# Reading an antibody interface with a DUF4174 protein

The surface this antibody covers is a patchwork of loops, helices and short stretches of strand, where charged and polar side chains mingle with a few hydrophobic ones. It belongs to a DUF4174 domain-containing protein from Burkholderiaceae, and the sequence used here may represent one domain of that protein.

The target: MNRYLVLAGIMGTMLMGMTTISKAGGSTAPSVEQYSWQKRLLIIFAGNADSAALSKQRATIEGSKGFPERDLLVIEVIGNDVQGVGDSASALRQRYGVKAGTFRVLLVGKDGGVKLDSHEPIESRELFKTIDAMPMRKQEAAGRGT

The starting antibody Fv, with its heavy-chain and light-chain variable domains: VH: QVQLQESGPGLVKPSETLSLTCTVSGFSIGMHMWHWVRQAPGKGLEWLGVINRDGTTSYNTPFTSRLTISVDTSKNQFSLKLSSVTAADTAVYYCARLVFSGVTHWGQGTLVTVSS VL: EIVLTQSPDFQSVTPKEKVTITCRASQSVYSSLHWYQQKPDQSPKLLIKHASELVSGIPSRFSGSGSGTDFTLTINSLEAEDAATYYCQQIQSLPITFGQGTKLEIK

Predicted complex (target, then binder):
């Protein structure tokens, strides 16, 4: 196939008997790309941790049941901090067109499309209504007839 | 490494059914949704549809009455059938794996000619 | 359905020139807009993902910009091997759609 050399056999001097498999500095959480076609994403952007809209959105999520059944992954982007995935805050803001310092919440389907986009917290009823109307969700609910 | 390969007849008569199979290697077909895209000679790319492992599908509007996409998880394959073909269905047909960042893997493409 | 309109349809260009191709979406696709290069008798090749992220292995003379509805693919200092047809694609909403294509030829 390819004339790329088999350089894997570089037999440099026996420099390090300390070849411990240490994955220092690697991300422990996957990128949003790894959830393609597997998870729906609720991505909450806030300028800082003191945002009243952030607190309200968190309370809405915590006060509701059924999101895990719907394969929902919650991602929080607060200032430069990201919870839920390994992507950087700047990469996520650029990807979704979110201005730094602002509150925004997006519901992203398993296909990667933005299904809800709000500058204010989204109520649980609207989240459930939107998810449950998705063709893939209807099929999941019917096919899970476990 | 993931590879996709289309197979099927290259010549189909008008009014008959075009039938293609995509064989997936290096990845379990049940882990993703799979797409068909076509390109008529000298024309642009046209998305046909997608199938999930459980057989659920979504088709592009012009094809909803003629297109069937199916999956066979035991053979790691998915297939396309397009009925009642005309010369307008002459195209290179691609199977594809698509994620948030676009198409990560294309088949090599297979030309299907609709001619008497 | 989200329609993608590319401009121009065709351009004959001299090597070393800067080339700009635009893609306009009929409604916002956020950054779910990808660019492909296709040479004759080949499958399309992903160049730019998410509007502006260069794919590993693609020459740095390629760049993308834009969000929402207006997007641009730029080739700085065109090379002969860049003669191809270029497509934008959105995956924000089914049906997935492509632009009509922009053919670049070397003059």
């Amino acid at each position: 196939m390819n004339r790329y050399l088999v350089l894997a056999g570089i037999m440099g001097t026996m420099l390090m008997g300390m070849t411990t498999i240490s994955k220092a500095g690697g991300s422990t959480a996957p990128s949003v790309e790894q959830y393609s076609w597997q998870k729906r994403l609720l991505i909450i952007f806030a300028g800082n941790a003191d945002s009243a809209a952030l607190s309200k959105q968190r309370a809405t999520i915590e006060g509701s049941k059924g999101f895990p059944e719907r394969d929902l992954l919650v991602i929080e982007v607060i200032g430069n901090d990201v919870q839920g995935v390994g992507d950087s805050a700047s990469a996520l803001r650029q990807r979704y067109g979110v201005k730094a310092g602002t509150f925004r919440v997006l519901l992203v389907g398993k296909d990667g499309g933005v299904k809800l986009d709000s500058h204010e917290p989204i109520e649980s009823r609207e989240l459930f209504k939107t998810i449950d109307a998705m063709p893939m969700r209807k099929q999941e609910a019917a096919g899970r007839g476990t | 490494q993931v590879q996709l390969q289309e197979s099927g007849p290259g010549l189909v008569k008008p009014s008959e059914t075009l039938s293609l199979t995509c064989t997936v290697s290096g990845f379990s077909i049940g882990m993703h949704m799979w797409h068909w895209v076509r390109q008529a000679p000298g024309k642009g790319l046209e998305w046909l549809g997608v199938i999930n492992r459980d057989g659920t599908t979504s088709y592009n509007t012009p094809f909803t009455s003629r297109l069937t996409i199916s999956v066979d998880t035991s053979k790691n394959q998915f297939s396309l059938k397009l009925s009642s073909v005309t010369a307008a269905d002459t195209a290179v047909y691609y199977c594809a794996r698509l994620v948030f960042s676009g198409v990560t893997h294309w088949g090599q493409g297979t030309l299907v000619t609709v001619s008497s | 359905e989200i329609v993608l309109t590319q401009s121009p349809d065709f351009q004959s260009v001299t090597p070393k020139e800067k080339v700009t191709i635009t893609c306009r979406a009929s409604q916002s696709v956020y950054s779910s807009l990808h660019w492909y290069q296709q040479k004759p008798d080949q499958s399309p090749k992903l160049l730019i993902k998410h509007a502006s992220e260069l794919v590993s292995g693609i020459p740095s003379r390629f760049s993308g910009s834009g969000s929402g509805t207006d997007f641009t693919l730029t080739i700085n200092s065109l090379e002969a091997e860049d003669a191809a047809t270029y497509y934008c694609q959105q995956i924000q909403s089914l049906p997935i759609t492509f632009g009509q294509g922009t053919k670049l030829e070397i003059k």

Residues are numbered sequentially along each chain, without an antibody numbering scheme. Every structure and binding outcome here is a computational prediction, and none is a measurement. Each variant is built on the best design so far and compared with it.

## Heavy-chain CDR-H1 and CDR-H2

What happens with H to W at heavy-chain position 32? The variant ranks about the same as the start, so H32 stays. In CDR-H1, the histidine has no consistent contact with the target, while the larger tryptophan reaches target Q34, S36 and Q38. Other contacts appear elsewhere, and heavy-chain T56 loses its hydrogen bond to target Q139. Touching more of the target does not automatically improve a design.

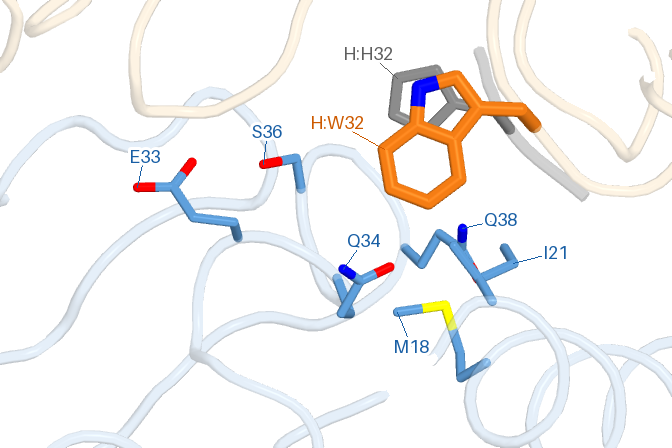
H to W at heavy-chain position 32, with the old side chain in gray, the new one in orange, and target residues including Q34, S36 and Q38 in blue. Dashes in these pictures mark polar contacts in a single prediction; a bond that most other predictions lack is treated as absent in the text.

How does N to L at heavy-chain position 52 fare? It brings a large predicted gain and becomes the best design so far. The asparagine in CDR-H2 has no steady partner on the target, whereas leucine rests against both target W37 and M136. Heavy-chain L98 now also meets W37, and heavy-chain T56 meets M136 while giving up its hydrogen bond to target Q139. The likely explanation is that a nonpolar side chain suits a tryptophan ring and a methionine much better than a polar amide does.

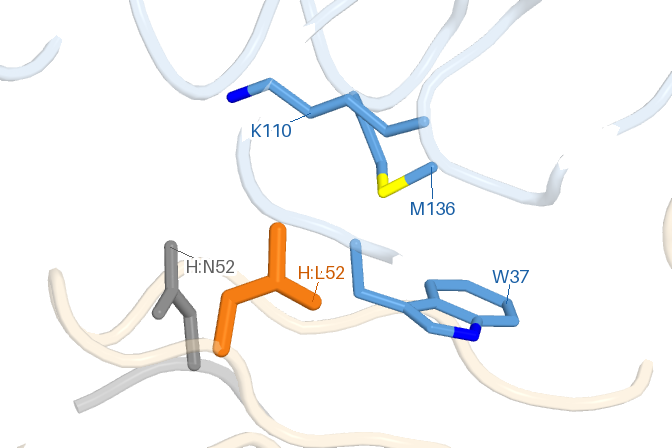
N to L at heavy-chain position 52, with target W37, K110 and M136.

What about S to A at heavy-chain position 58? This variant ranks higher, and the change is carried forward. Serine only grazes target M136, while alanine settles against it. Dropping a hydroxyl beside a hydrophobic side chain may help, although the contact alone does not establish the cause.

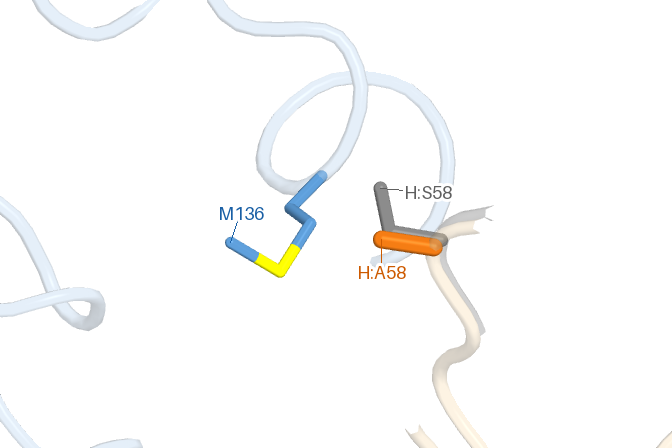
S to A at heavy-chain position 58, with target M136.

And A to K at the same heavy-chain position, 58? The predicted effect is neutral, and alanine stays. Lysine makes no lasting target contact, and the antibody shifts: heavy-chain V50 and L52 leave target W37, with L52 now touching target Q38. Since the rank holds without the alanine's contact to target M136, that contact seems dispensable, at least when the pose can adjust.

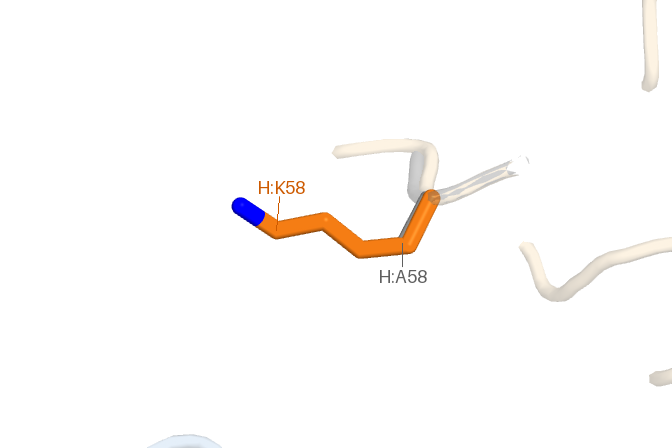
A to K at heavy-chain position 58, with no target residue near enough to be drawn.

## The heavy chain along target V32 to W37

What does S to M at heavy-chain position 101 do? The variant is predicted to bind far more weakly and is set aside. This CDR-H3 serine hydrogen-bonds to target E33 through both its backbone and its side chain. The methionine variant has no reliably predicted pose, so its contacts are unknown. Plausibly, a long nonpolar side chain is a poor substitute for a small hydroxyl next to a carboxylate.

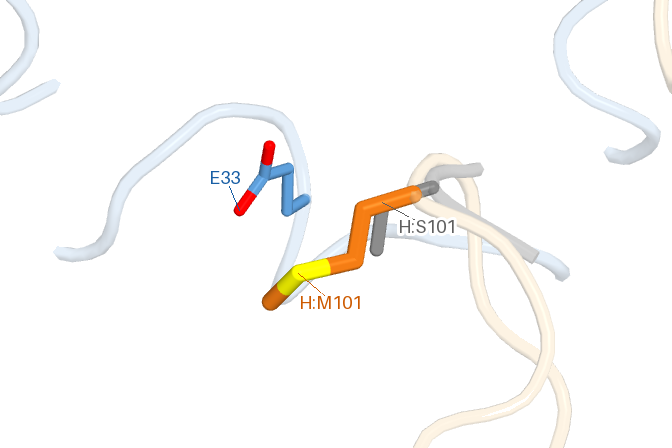
S to M at heavy-chain position 101, with target E33.

How does L to Y at heavy-chain position 98 compare? It ranks far lower, so leucine remains. L98 lies against target W37 and also forms a backbone hydrogen bond to it. With tyrosine, the antibody cannot be placed with confidence. The longer, rigid ring may not fit the space beside the tryptophan.

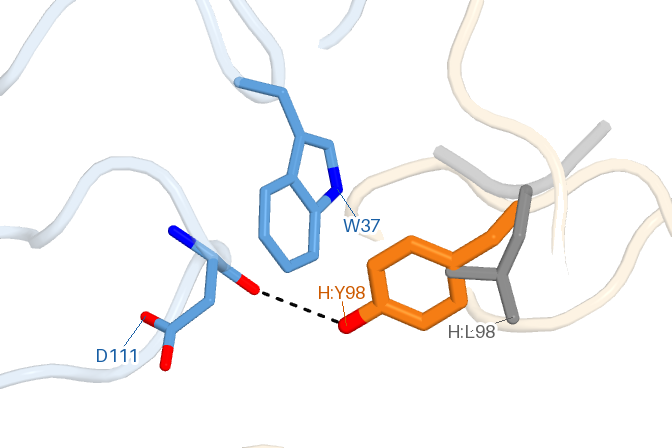
L to Y at heavy-chain position 98, with target W37 and D111.

What follows from F to S at heavy-chain position 100? The result is a large predicted loss, and the change is dropped. Phenylalanine spans separate stretches of the target, touching V32, E33, S36 and L41 in one and D111 and G112 in another, while its backbone hydrogen-bonds to S36. Serine yields no trustworthy pose, probably because it is much too small to fill that space.

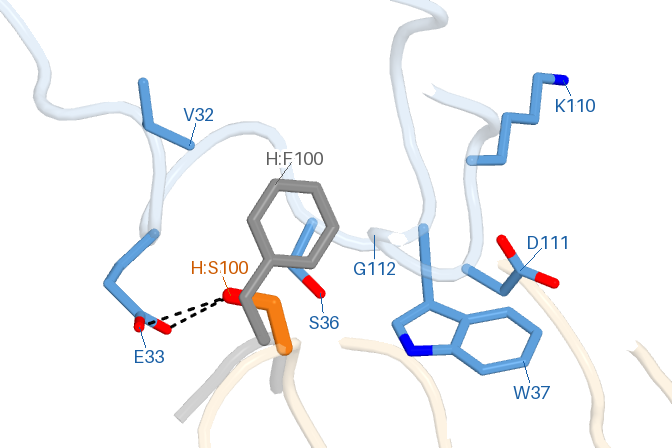
F to S at heavy-chain position 100, with target residues including V32, E33, S36, D111 and G112.

What about F to N at heavy-chain position 100? This variant is expected to be a weaker binder, though the loss is smaller than with serine, and F100 stays. Asparagine keeps the backbone bond to target S36, touches S36 and G112, and adds hydrogen bonds to S36 and W37. However, it no longer reaches target V32, E33, L41 or D111. Hydrogen bonds from heavy-chain L98 to target W37 and from light-chain H50 to target E33 also disappear. The new polar contacts apparently replace only part of what the ring provides.

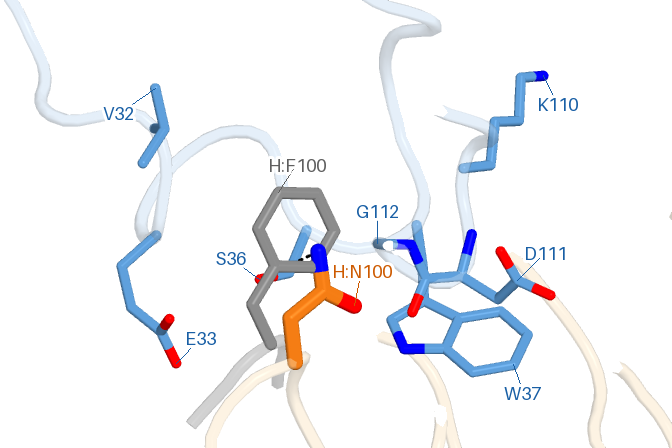
F to N at heavy-chain position 100, with target residues including E33, S36, W37, D111 and G112.

Where does H to W at heavy-chain position 35 land? The predicted effect is strongly negative, so histidine is retained. H35, in CDR-H1, sits against target W37, and the tryptophan variant has no dependable pose. As at heavy-chain position 98, extra bulk may crowd a snug site.

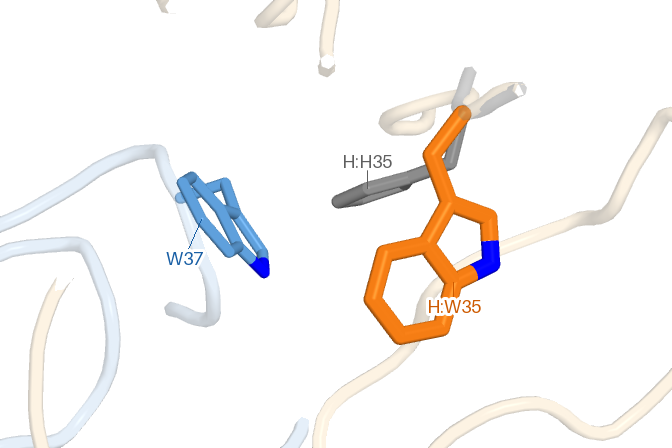
H to W at heavy-chain position 35, with target W37.

## Both chains at the target's loops

What happens when R to D at heavy-chain position 53 comes with Q to Y at light-chain position 92? The pair ranks far lower, and neither change is kept. Heavy-chain R53 touches and hydrogen-bonds to target Q38. Light-chain Q92, in CDR-L3, lies against target G113, hydrogen-bonds to the backbone of V114, and bonds to K115 through its own backbone. The variant's binding position is uncertain, and this comparison cannot separate the charge reversal from the added ring.

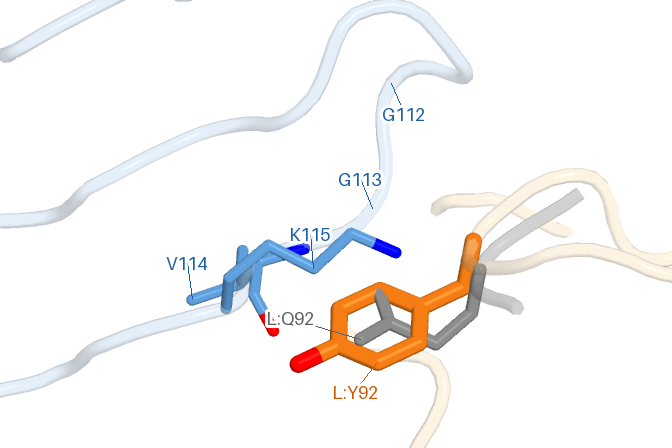
Q to Y at light-chain position 92, with target G112, G113, V114 and K115.

How about M to S at heavy-chain position 33 together with I to L at light-chain position 91? This variant is predicted to bind more tightly, and both changes join the best design so far. Heavy-chain S33 keeps the methionine's contact with target W37 but loses the one with Q38. Light-chain L91 brushes target D111, G112 and G113, as isoleucine does, but no longer skims W37. Heavy-chain D54 also ends up near target D71 and E140, a normally unfavorable meeting of like charges. These contacts do not explain the gain, and neither change can be credited alone.

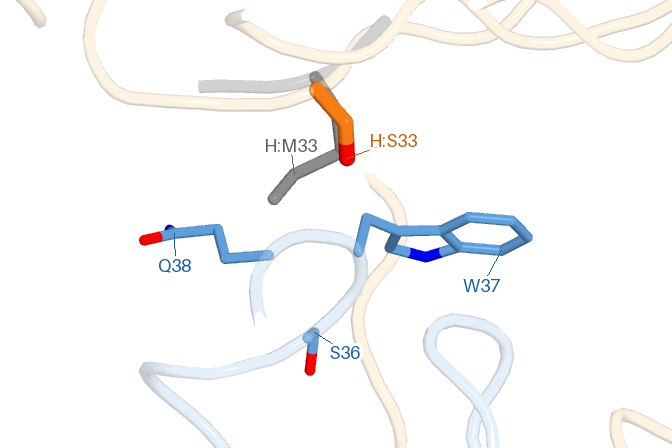
M to S at heavy-chain position 33, with target S36, W37 and Q38.

## Polar contacts at target Q139, V114 and R95

What does T to I at heavy-chain position 57 do? The ranking is essentially unchanged, and threonine stays. Both residues hydrogen-bond to target Q139 through their backbone, which probably explains why swapping the side chain matters so little.

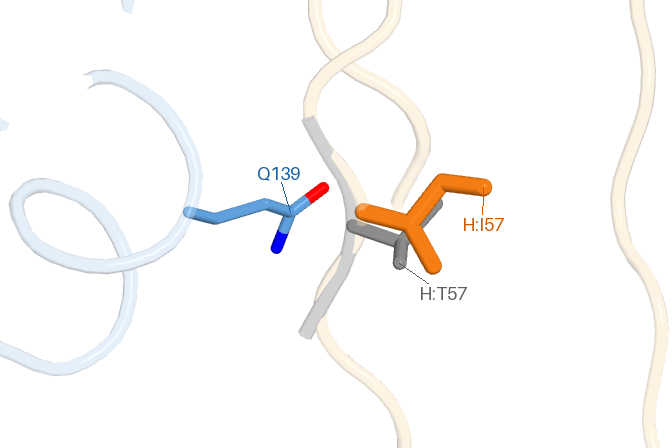
T to I at heavy-chain position 57, with target Q139.

How does Q to Y at light-chain position 92 fare alone? It is expected to be a much weaker binder, so glutamine remains. Tyrosine preserves the contact with target G113 and the hydrogen bonds to V114 and K115, and even adds packing against V114, so the contacts leave the loss unexplained. This change could account for the earlier paired result, which leaves the effect of R to D at heavy-chain position 53 unknown.

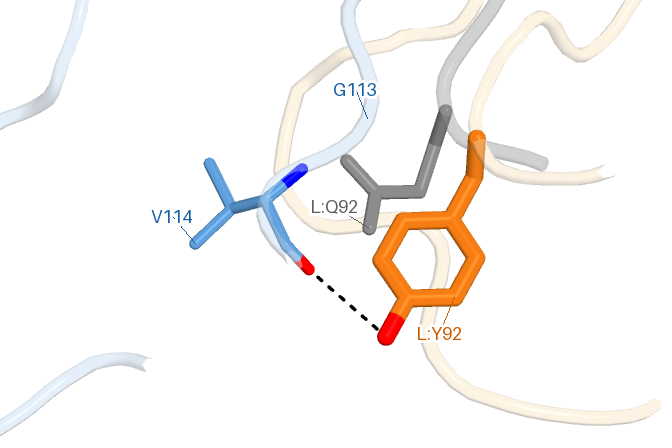
Q to Y at light-chain position 92, with target G113 and V114.

What comes of E to D at light-chain position 53? There is no clear predicted gain or loss, and glutamate is kept. In CDR-L2, E53 forms a salt bridge with target R95, while the shorter aspartate makes no steady contact. Heavy-chain F100 also loses touch with target L41. The salt bridge seems to contribute little, as is common when water competes for charged groups.

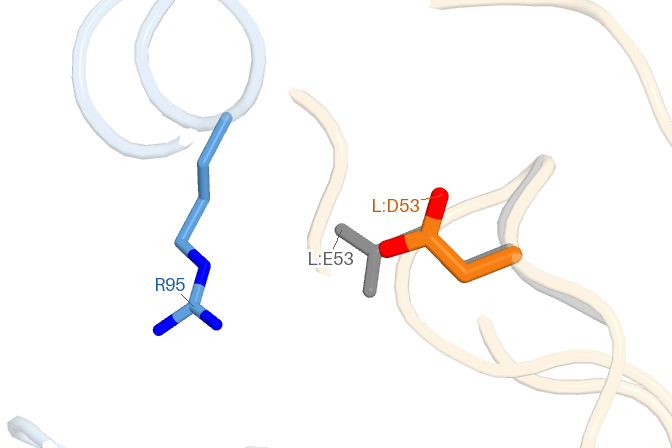
E to D at light-chain position 53, with target R95.

## CDR-H1 beside target W37

What happens with S to V at heavy-chain position 33 plus H to F at heavy-chain position 35? The combination brings a large predicted loss and is not adopted. Both S33 and H35 rest against target W37, whereas the variant cannot be positioned reliably. Both replacements are larger and less polar, so crowding or lost polarity may be responsible, but their effects cannot be separated.

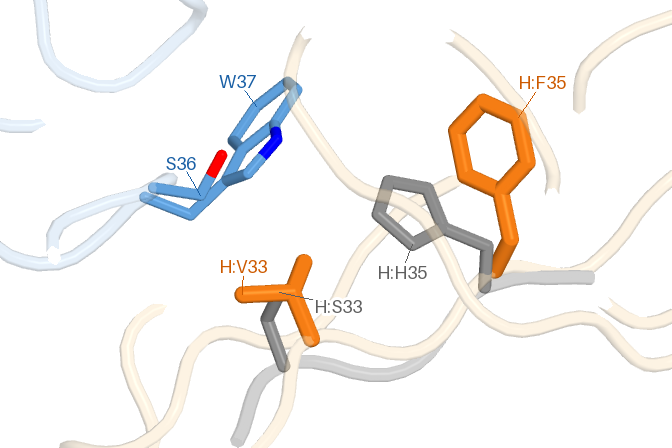
S to V at heavy-chain position 33 and H to F at heavy-chain position 35, with target S36 and W37.

## The whole interface

The best design overall carries M to S at position 33, N to L at position 52 and S to A at position 58 in the heavy chain, plus I to L at light-chain position 91. It ranks far higher than the start, and its interface is predicted with confidence.

Its sequence: VH: QVQLQESGPGLVKPSETLSLTCTVSGFSIGMHSWHWVRQAPGKGLEWLGVILRDGTTAYNTPFTSRLTISVDTSKNQFSLKLSSVTAADTAVYYCARLVFSGVTHWGQGTLVTVSS VL: EIVLTQSPDFQSVTPKEKVTITCRASQSVYSSLHWYQQKPDQSPKLLIKHASELVSGIPSRFSGSGSGTDFTLTINSLEAEDAATYYCQQLQSLPITFGQGTKLEIK

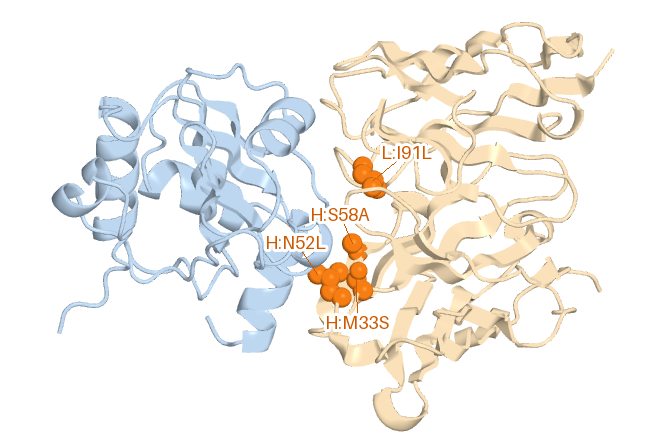
The whole final complex, with the target in pale blue, the antibody in pale orange, and side chains that differ from the start as orange spheres.

The predictions favor a close fit around target W37, which is surrounded by heavy-chain S33, H35, V50, L52 and L98 and light-chain L94 and I96. Heavy-chain position 52 does best with a nonpolar leucine that reaches both target W37 and M136. Nearby, alanine is preferred to serine at heavy-chain position 58, though lysine does about as well as alanine. Heavy-chain S33 and light-chain L91 are supported only as a pair.

In CDR-H3, the predictions favor a broad aromatic ring at heavy-chain position 100 and a small hydrogen-bonding serine at 101, facing target E33. They also prefer glutamine to tyrosine at light-chain position 92, along target G113 to K115. Heavy-chain positions 32 and 57 and light-chain position 53 tolerate the alternatives tried.

The changes to avoid, according to these predictions, are bulkier aromatics at heavy-chain positions 35 and 98, small polar replacements for heavy-chain F100, methionine at heavy-chain position 101 and tyrosine at light-chain position 92.